The target is TsaE, a bacterial protein involved in making the tRNA modification threonylcarbamoyladenosine. The site combines an exposed strand edge with a neighbouring hydrophobic patch rimmed by acidic residues, and the starting design is an 81-residue minibinder.

Target sequence: MEKYITNNNKETQSIGENFAQEILATKLQKNAVVLALSGDLGAGKTTFLQGFAKGLGIEEVVNSPTFIIMKKFEIKKSDFKFFYHFDLYRLENQTDVEFLDLAEIISDPKNIVAVEWPEKIKKIMPENVISITFKHLEPASAKGSGETGENKRELTISK

Starting binder: EPSFSDAELEAAAESVGRRGLRRFRRRLRRFESASSSLSSAERRRRFRRFFRRFLRDERDRGPPTLNAPFLRAVLDYNAAL

This is the structural model for those sequences.
């Protein structure tokens, strides 16, 4: 388990970029590498994924507007072939998930899969899912509205 | 028979492109014809399988997106079968 404190988007992106490069150096497993990203809106999930995609060598801009459910990206020059970004915020129930081909995507060891709002699909997560929890950090002595510490984030990576 | 609105079809085109939308509509017509005499429960199961296969085939053609309005339209269509 690794914890990071970041002060801005660039630092959060750097953690994502470095983590992607670490994954690319590993051998393919029995299933996809799956990242389960937990945290409130604005806690740094999309910022992390922007750096992560850069670390995979993906030049397309990663956005996470809540109206996009799934997007597939190609990974070049690697044993890993595709990166899938799922944002399940708008899914209402398990039946909605059954219309996605998510279980087959997760079963393919050549895929890297990032899932935002993973509680919607916990039943199909592989045993070796990598959990990343994102938090806004509050200053110890908050002064009410307008506190400038709102740029701090905590990322916890559990393997 | 339920149907997709023009707005819903535009959402589909944003997800899978204009060629993907044409493939969806053609395959949907075949699904509707082949399933017209089945119970609602059987039609819903077959429609889910049809849509999952459609998404898989579109992913194999390139890096697609799936947007929430298109998925919602598909879920509503299925519920109305």
């Amino acid at each position: 388990m690794e914890k990071y404190i970041t002060n801005n988007n660039k630092e959060t992106q750097s953690i994502g970029e470095n983590f992607a490069q670490e994954i690319l150096a590993t051998k393919l497993q029995k299933n996809a590498v799956v990242l389960a990203l937990s945290g409130d809106l604005g806690a740094g999930k999309t910022t992390f994924l922007q750096g992560f995609a850069k670390g995979l060598g993906i030049e397309e801009v990663v956005n996470s507007p809540t109206f996009i459910i799934m997007k597939k990206f190609e990974i070049k020059k690697s044993d890993f072939k595709f990166f899938y970004h799922f944002d399940l915020y708008r899914l209402e129930n398990q039946t909605d998930v059954e219309f996605l081909d998510l279980a087959e995507i997760i079963s393919d060891p050549k895929n890297i899969v990032a899932v935002e709002w993973p509680e919607k699909i916990k039943k199909i997560m592989p045993e070796n899912v990598i959990s990343i929890t994102f938090k806004h950090l509050e200053p110890a002595s908050a002064k009410g509205s307008g506190e400038t510490g709102e740029n701090k984030r905590e990322l916890t990576i559990s393997k | 028979e339920p149907s997709f609105s023009d707005a819903e079809l535009e959402a589909a085109a944003e997800s899978v492109g204009r060629r993907g939308l044409r493939r969806f509509r053609r395959r949907l017509r075949r699904f509707e014809s082949a399933s017209s005499s089945l119970s609602s429960a059987e039609r819903r199961r077959r429609f889910r399988r049809f849509f999952r296969r459609f998404l898989r085939d579109e992913r194999d053609r390139g890096p697609p997106t799936l947007n929430a309005p298109f998925l919602r339209a598909v879920l509503d269509y299925n519920a109305a079968l």

A short binder strand, residues 64 to 66, pairs with the target strand running from I69 to K72. The binder's third and fourth helices flank that short strand and gather around target F99, while their arginines reach target E92, D96, E98, D101 and E104.

All structures and binding effects here are computational predictions, not measurements. Each trial mutates the parent sequence, meaning the best design so far, and mutations always refer to the binder.

## Trial 1: F51V and R59Y

With F51V and R59Y, the binder is predicted to bind much less tightly. Valine at 51 still touches target F99. Tyrosine at 59 keeps the contact with target M70 and the backbone hydrogen bond to K72, but loses Y84, I105 and the D101 salt bridge. Losing the arginine is a plausible cause, though the smaller side chain at 51 may contribute.

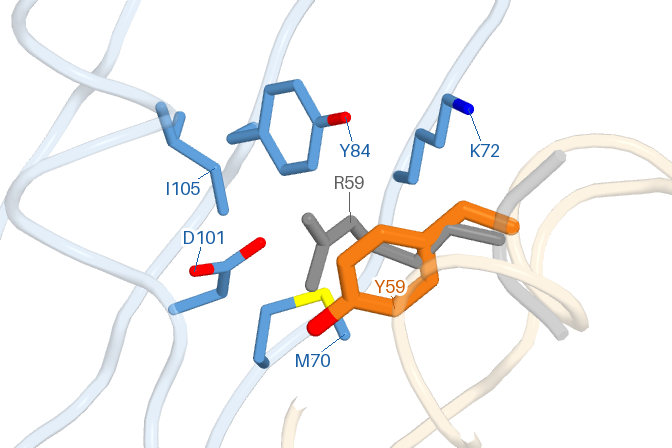
R59Y beside target M70, K72, Y84, D101 and I105, with the old side chain gray, the new one orange and target residues blue. Throughout, dashed lines are the polar contacts of just the one model drawn; the text counts only contacts that most of the models share.

## Trial 2: G62Y and N78L

The G62Y/N78L variant is modelled as a weaker binder. Like the glycine before it, the loop tyrosine only grazes the target. Leucine at 78 makes less contact with target F99 than asparagine did, and binder F47 loses F99 too, although L55 gains it. A more hydrophobic residue does not necessarily fit better.

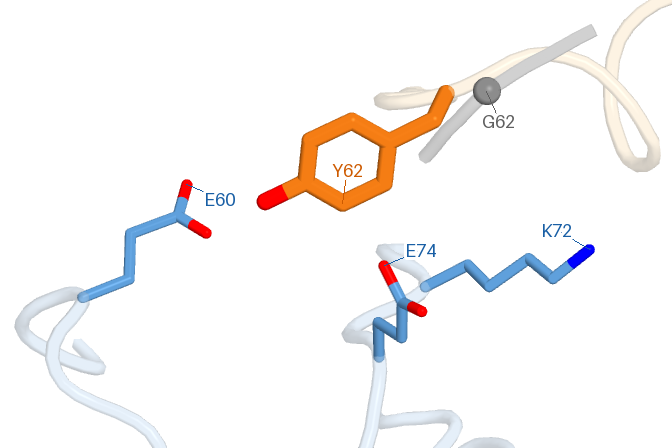
G62Y near target E60, K72 and E74.

## Trial 3: L66F and P69H

The predicted complex with L66F and P69H is looser than the parent's. Histidine at 69 gains contact with target F67. In the binder strand, phenylalanine keeps the backbone hydrogen bonds to target I69 and M70 but loses leucine's close fit against them, suggesting that the ring is a poor shape for this spot.

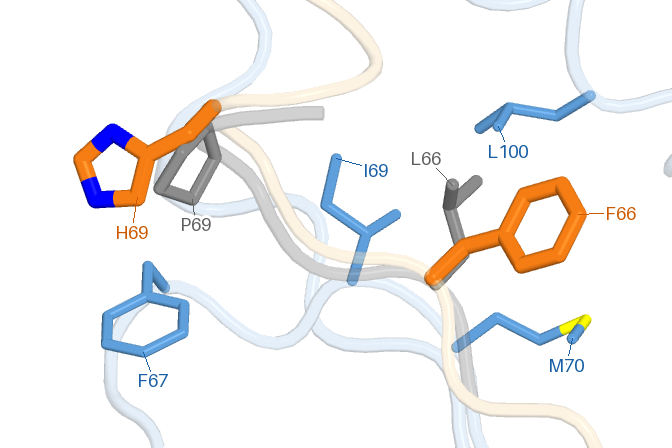
L66F and P69H with target F67, I69, M70 and L100.

## Trial 4: P69G and L75G

With P69G and L75G, the binder is expected to hold the target less firmly. Proline 69 had only a glancing contact to lose, but leucine 75 rested against target D96 and F99, which glycine hardly reaches. Glycines may also make the fourth helix less stable.

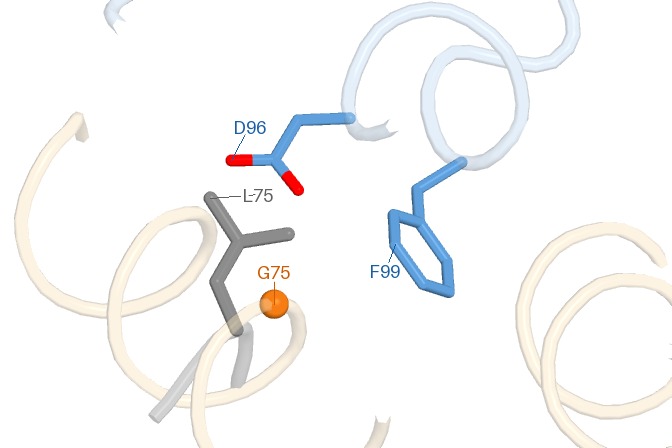
L75G beside target D96 and F99.

## Trial 5: L55F and L66V

For L55F with L66V, predicted binding worsens. Position 55 trades a faint contact with target F99 for a firmer one with M70, which binder R59 no longer meets. Valine at 66 keeps its backbone pairing but stops nestling against target I69, and binder P64 loses its hydrogen bond to target K72. A less snug strand may explain the result.

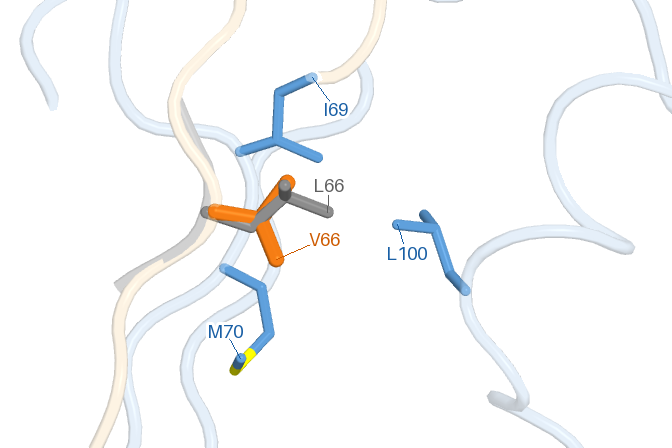
L66V with target I69, M70 and L100.

## Trial 6: P63W and L75F

With P63W and L75F, the modelled binder binds far less tightly. The loop tryptophan finds no lasting contact, where proline brushed target K72. Phenylalanine at 75 adds target L91 to D96 and F99, while binder R72 loses its salt bridge to D96. These small shifts do not readily explain so large a drop.

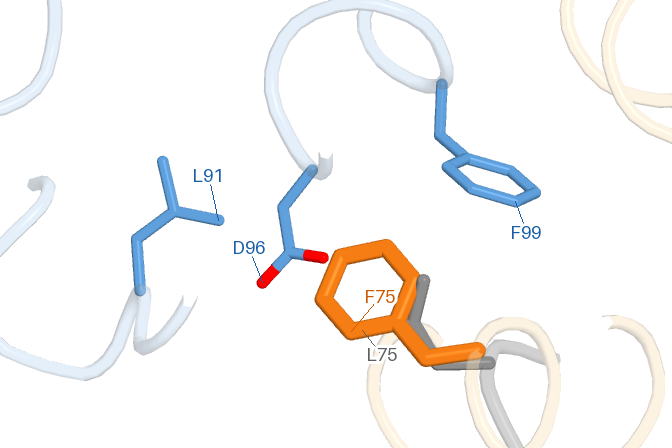
L75F among target L91, D96 and F99.

## Trial 7: R52H and R59A

The R52H/R59A variant is predicted to be a much weaker binder. Histidine at 52 lies against target F99, L100 and D101 and hydrogen-bonds to the backbone of F99 instead of E98. Alanine at 59 touches only target K72. Both positions lose their salt bridges to D101, and binder R48 loses its bridge to target E98, so poorer charge pairing is a likely cause.

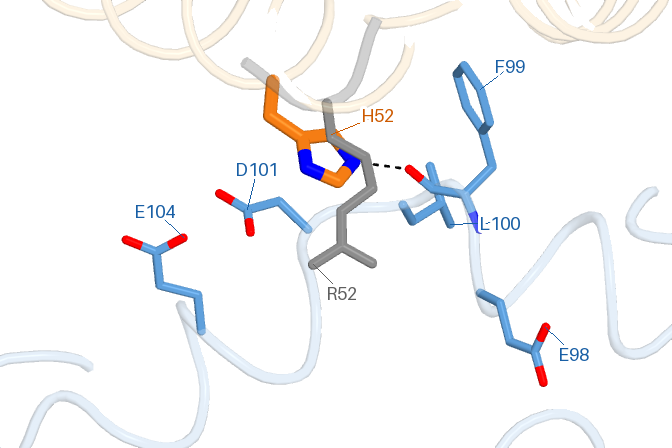
R52H with target E98, F99, L100, D101 and E104.

## Trial 8: R52K and R56S

The complex carrying R52K and R56S is computed to be less tight than the parent's. Lysine at 52 forms a salt bridge with target E104 instead of D101 and drops the hydrogen bond to the E98 backbone. Serine at 56 loses the arginine's E104 bridge. The lysine apparently cannot cover for both arginines.

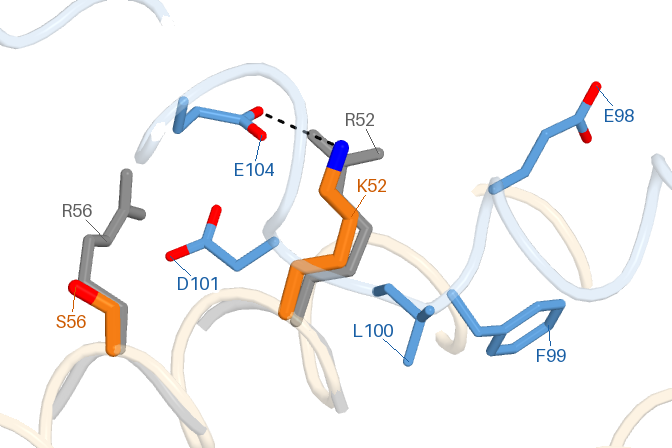
R52K and R56S facing target E98, F99, D101 and E104.

## Trial 9: R59K and L75F

With R59K and L75F, the binder's predicted hold is much less firm. Lysine at 59 keeps only the backbone hydrogen bond to target K72, losing M70, Y84, D101 and I105, so positive charge alone does not reproduce arginine's contacts. Phenylalanine at 75 retains target F99 but loses D96, and may share the blame.

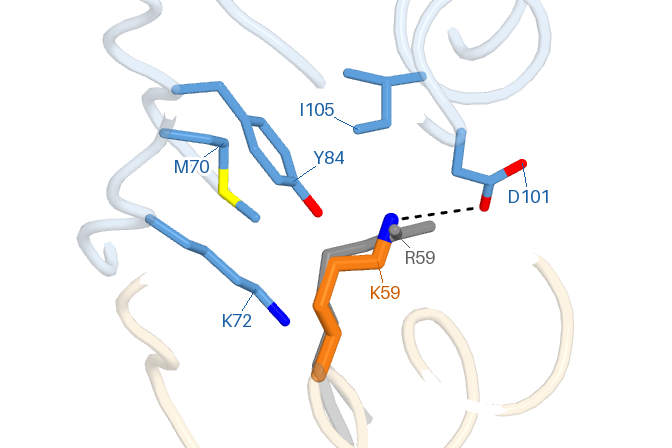
R59K with target M70, K72, Y84, D101 and I105.

## Trial 10: L55F and L71F

For L55F with L71F, predicted binding improves. Leucine 71 touched only target I69, whereas phenylalanine also reaches L91, D96, F99 and L100. Binder F55 again meets target M70, and R56 gains a salt bridge to target D101. Fuller coverage of the hydrophobic patch seems to outweigh the loss of binder P64's hydrogen bond to target K72. Both mutations enter the parent sequence.

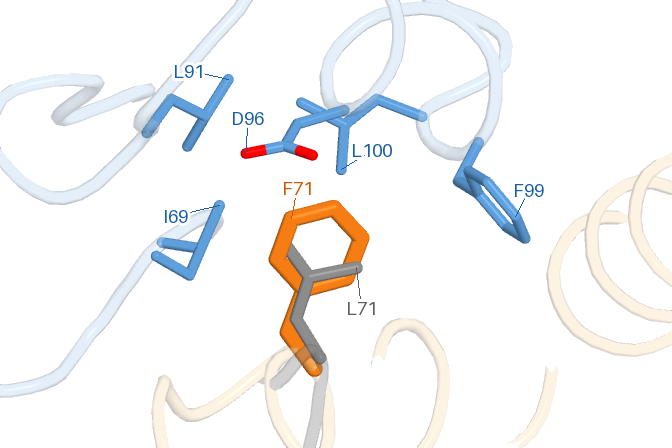
L71F among target I69, L91, D96, F99 and L100.

## Trial 11: R56E and V74G

With R56E and V74G, the binder is expected to bind much less tightly than the new parent. Glutamate at 56 touches target Y84 but gives up the salt bridges to D101 and E104, which probably repel it. Glycine at 74 removes most of valine's contact with target F99. Binder R48 also lets go of target E98, so the disturbance spreads beyond the mutated positions.

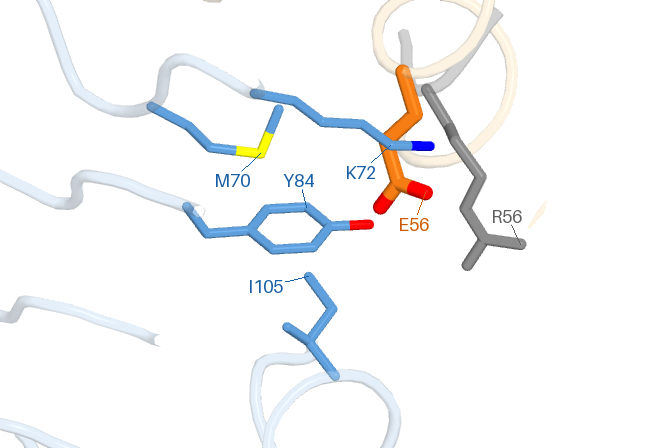
R56E with target M70, K72, Y84 and I105, the old binder superimposed on the new pose.

## Trial 12: R52Q and F71L

The R52Q/F71L variant is modelled as about equal to the parent, which is kept. Glutamine preserves position 52's hydrogen bond to the target E98 backbone and its contacts with F99 and D101. Leucine at 71 falls back to target I69 alone. The contacts do not explain why the pair costs so little, which cautions against crediting F71 alone for trial 10.

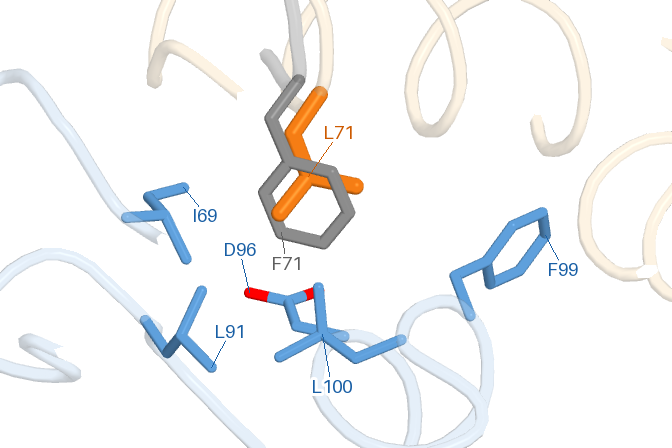
F71L with target I69, L91, D96, F99 and L100.

## Trial 13: R48L and P64V

The predicted complex with R48L and P64V is tighter than the parent's. Leucine at 48 stays against target E98 and F99 without arginine's salt bridge. Valine at 64 restores close contact and backbone pairing with target K72, and binder R59 gains a bridge to target E104. Valine suits strands and has the backbone NH that proline lacks, which may help, though neither mutation is tested alone. Both join the parent sequence.

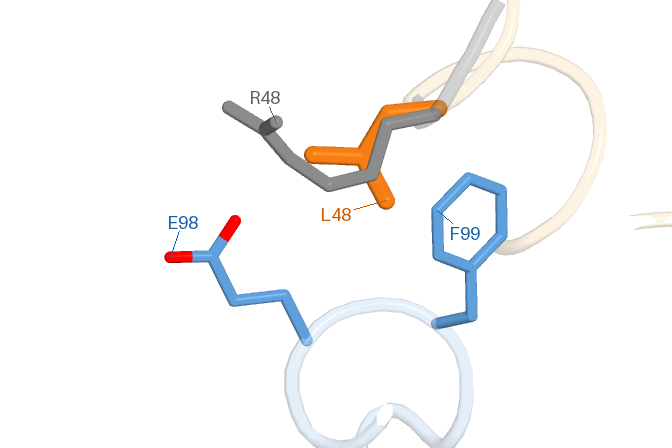
R48L beside target E98 and F99.

## Trial 14: V64Q and F71N

With V64Q and F71N, the binder is computed to hold on far less firmly. Glutamine at 64 keeps the backbone pairing with target K72 while leaning onto M70. Asparagine at 71 retains target I69 and F99 but loses L91 and L100, and binder F47 and L48 come away from F99. A polar amide in this hydrophobic patch is probably costly.

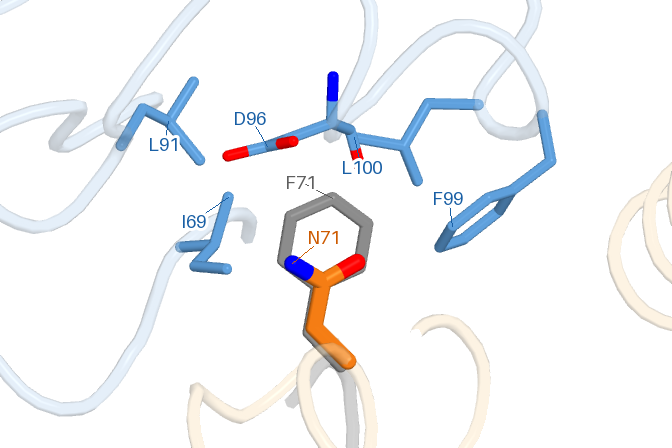
F71N among target I69, L91, D96, F99 and L100.

## Trial 15: F55K and R72D

For F55K with R72D, predicted binding worsens sharply. Lysine at 55 leaves target M70 for L100, a salt bridge with D101 and a hydrogen bond to the F99 backbone. Aspartate at 72 pairs with target R90, where arginine paired with E92. The new polar contacts may not repay the cost of stripping water from these charges and losing the aromatic ring.

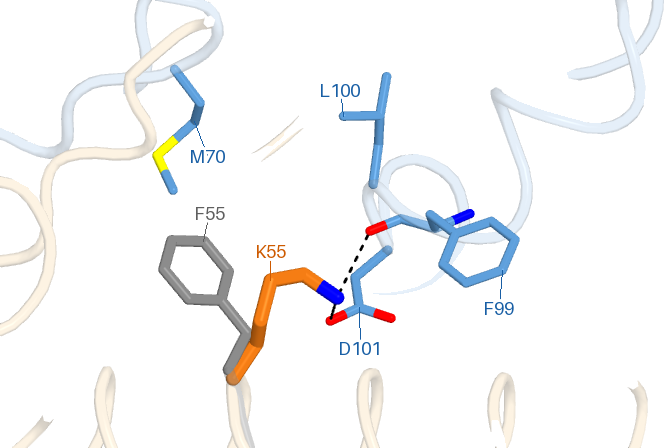
F55K with target M70, F99, L100 and D101.

## Trial 16: R52I and A68P

With R52I and A68P, the binder is predicted to bind about as tightly, and the parent sequence stays. Isoleucine at 52 still touches target D101 but loses the salt bridge and the F99 contact. Proline at 68 gives up the backbone hydrogen bond to target F67 while adding contacts with I68 and R90. The gains and losses may cancel.

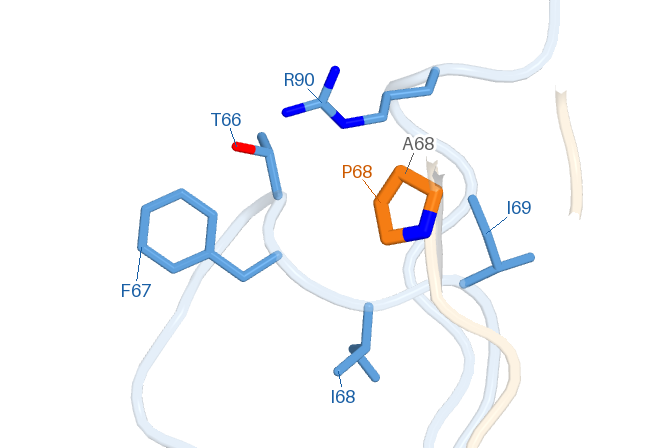
A68P beside target T66, F67, I68, I69 and R90.

## Trial 17: L48F and R59L

The L48F/R59L variant is modelled as a weaker binder. Phenylalanine at 48 meets target E98 and F99 just as leucine did. Leucine at 59 settles against target M70 and K72, but loses Y84, I105 and the salt bridges to D101 and E104, making it the likelier cause.

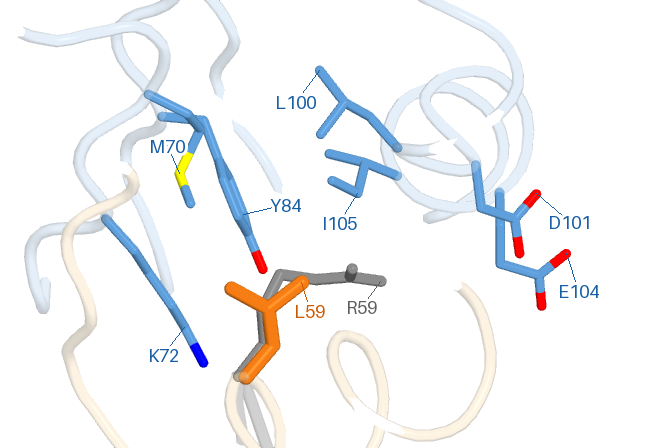
R59L with target M70, K72, Y84, D101, E104 and I105.

## What this target wants

The best design is the one from trial 13, carrying R48L, L55F, P64V and L71F. It is predicted to bind much more tightly than the starting design, and its interface is modelled with confidence.

Final binder: EPSFSDAELEAAAESVGRRGLRRFRRRLRRFESASSSLSSAERRRRFLRFFRRFFRDERDRGPVTLNAPFFRAVLDYNAAL

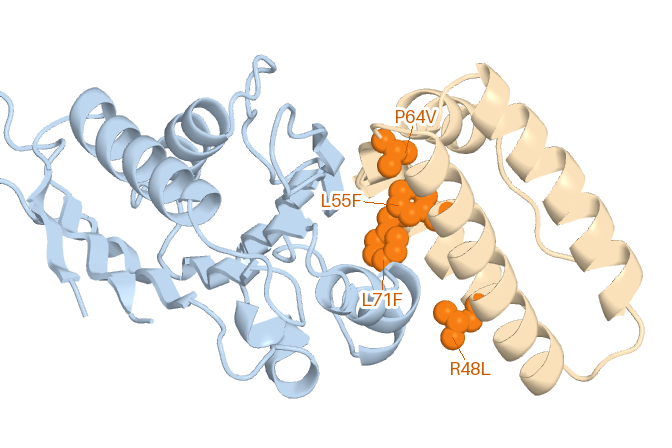
The final complex, with the target pale blue, the binder pale orange and side chains that differ from the start shown as orange spheres.

The predictions favor a paired strand beside a hydrophobic cluster, with arginines along the acidic rim. Because mutations came in pairs, the preferences at single positions remain inferences.

In the binder strand, they favor valine at 64 and leucine at 66, combining backbone pairing with a close fit against target I69, M70 and K72. Around target F99, they favor binder F47, L48, F51, V74 and L75, with N78 retained. Phenylalanine at 55 covers target M70, and position 71 suits a hydrophobic residue, with phenylalanine reaching furthest and leucine apparently tolerated.

On the rim, the clearest preference is arginine at 59, which lies along target Y84 and I105 while pairing with D101 and E104. Every variant replacing it has weaker predicted binding. Binder R56 and R72 also look worth keeping, whereas 48 can do without its charge and 52 accepts glutamine or isoleucine in the pairs tried.

The predictions disfavor polar residues at 55 and 71, acidic ones at 56 and 72, glycines in the fourth helix, phenylalanine at 66 or 75, valine at 66, and large aromatics at loop positions 62 and 63, where they find little to touch.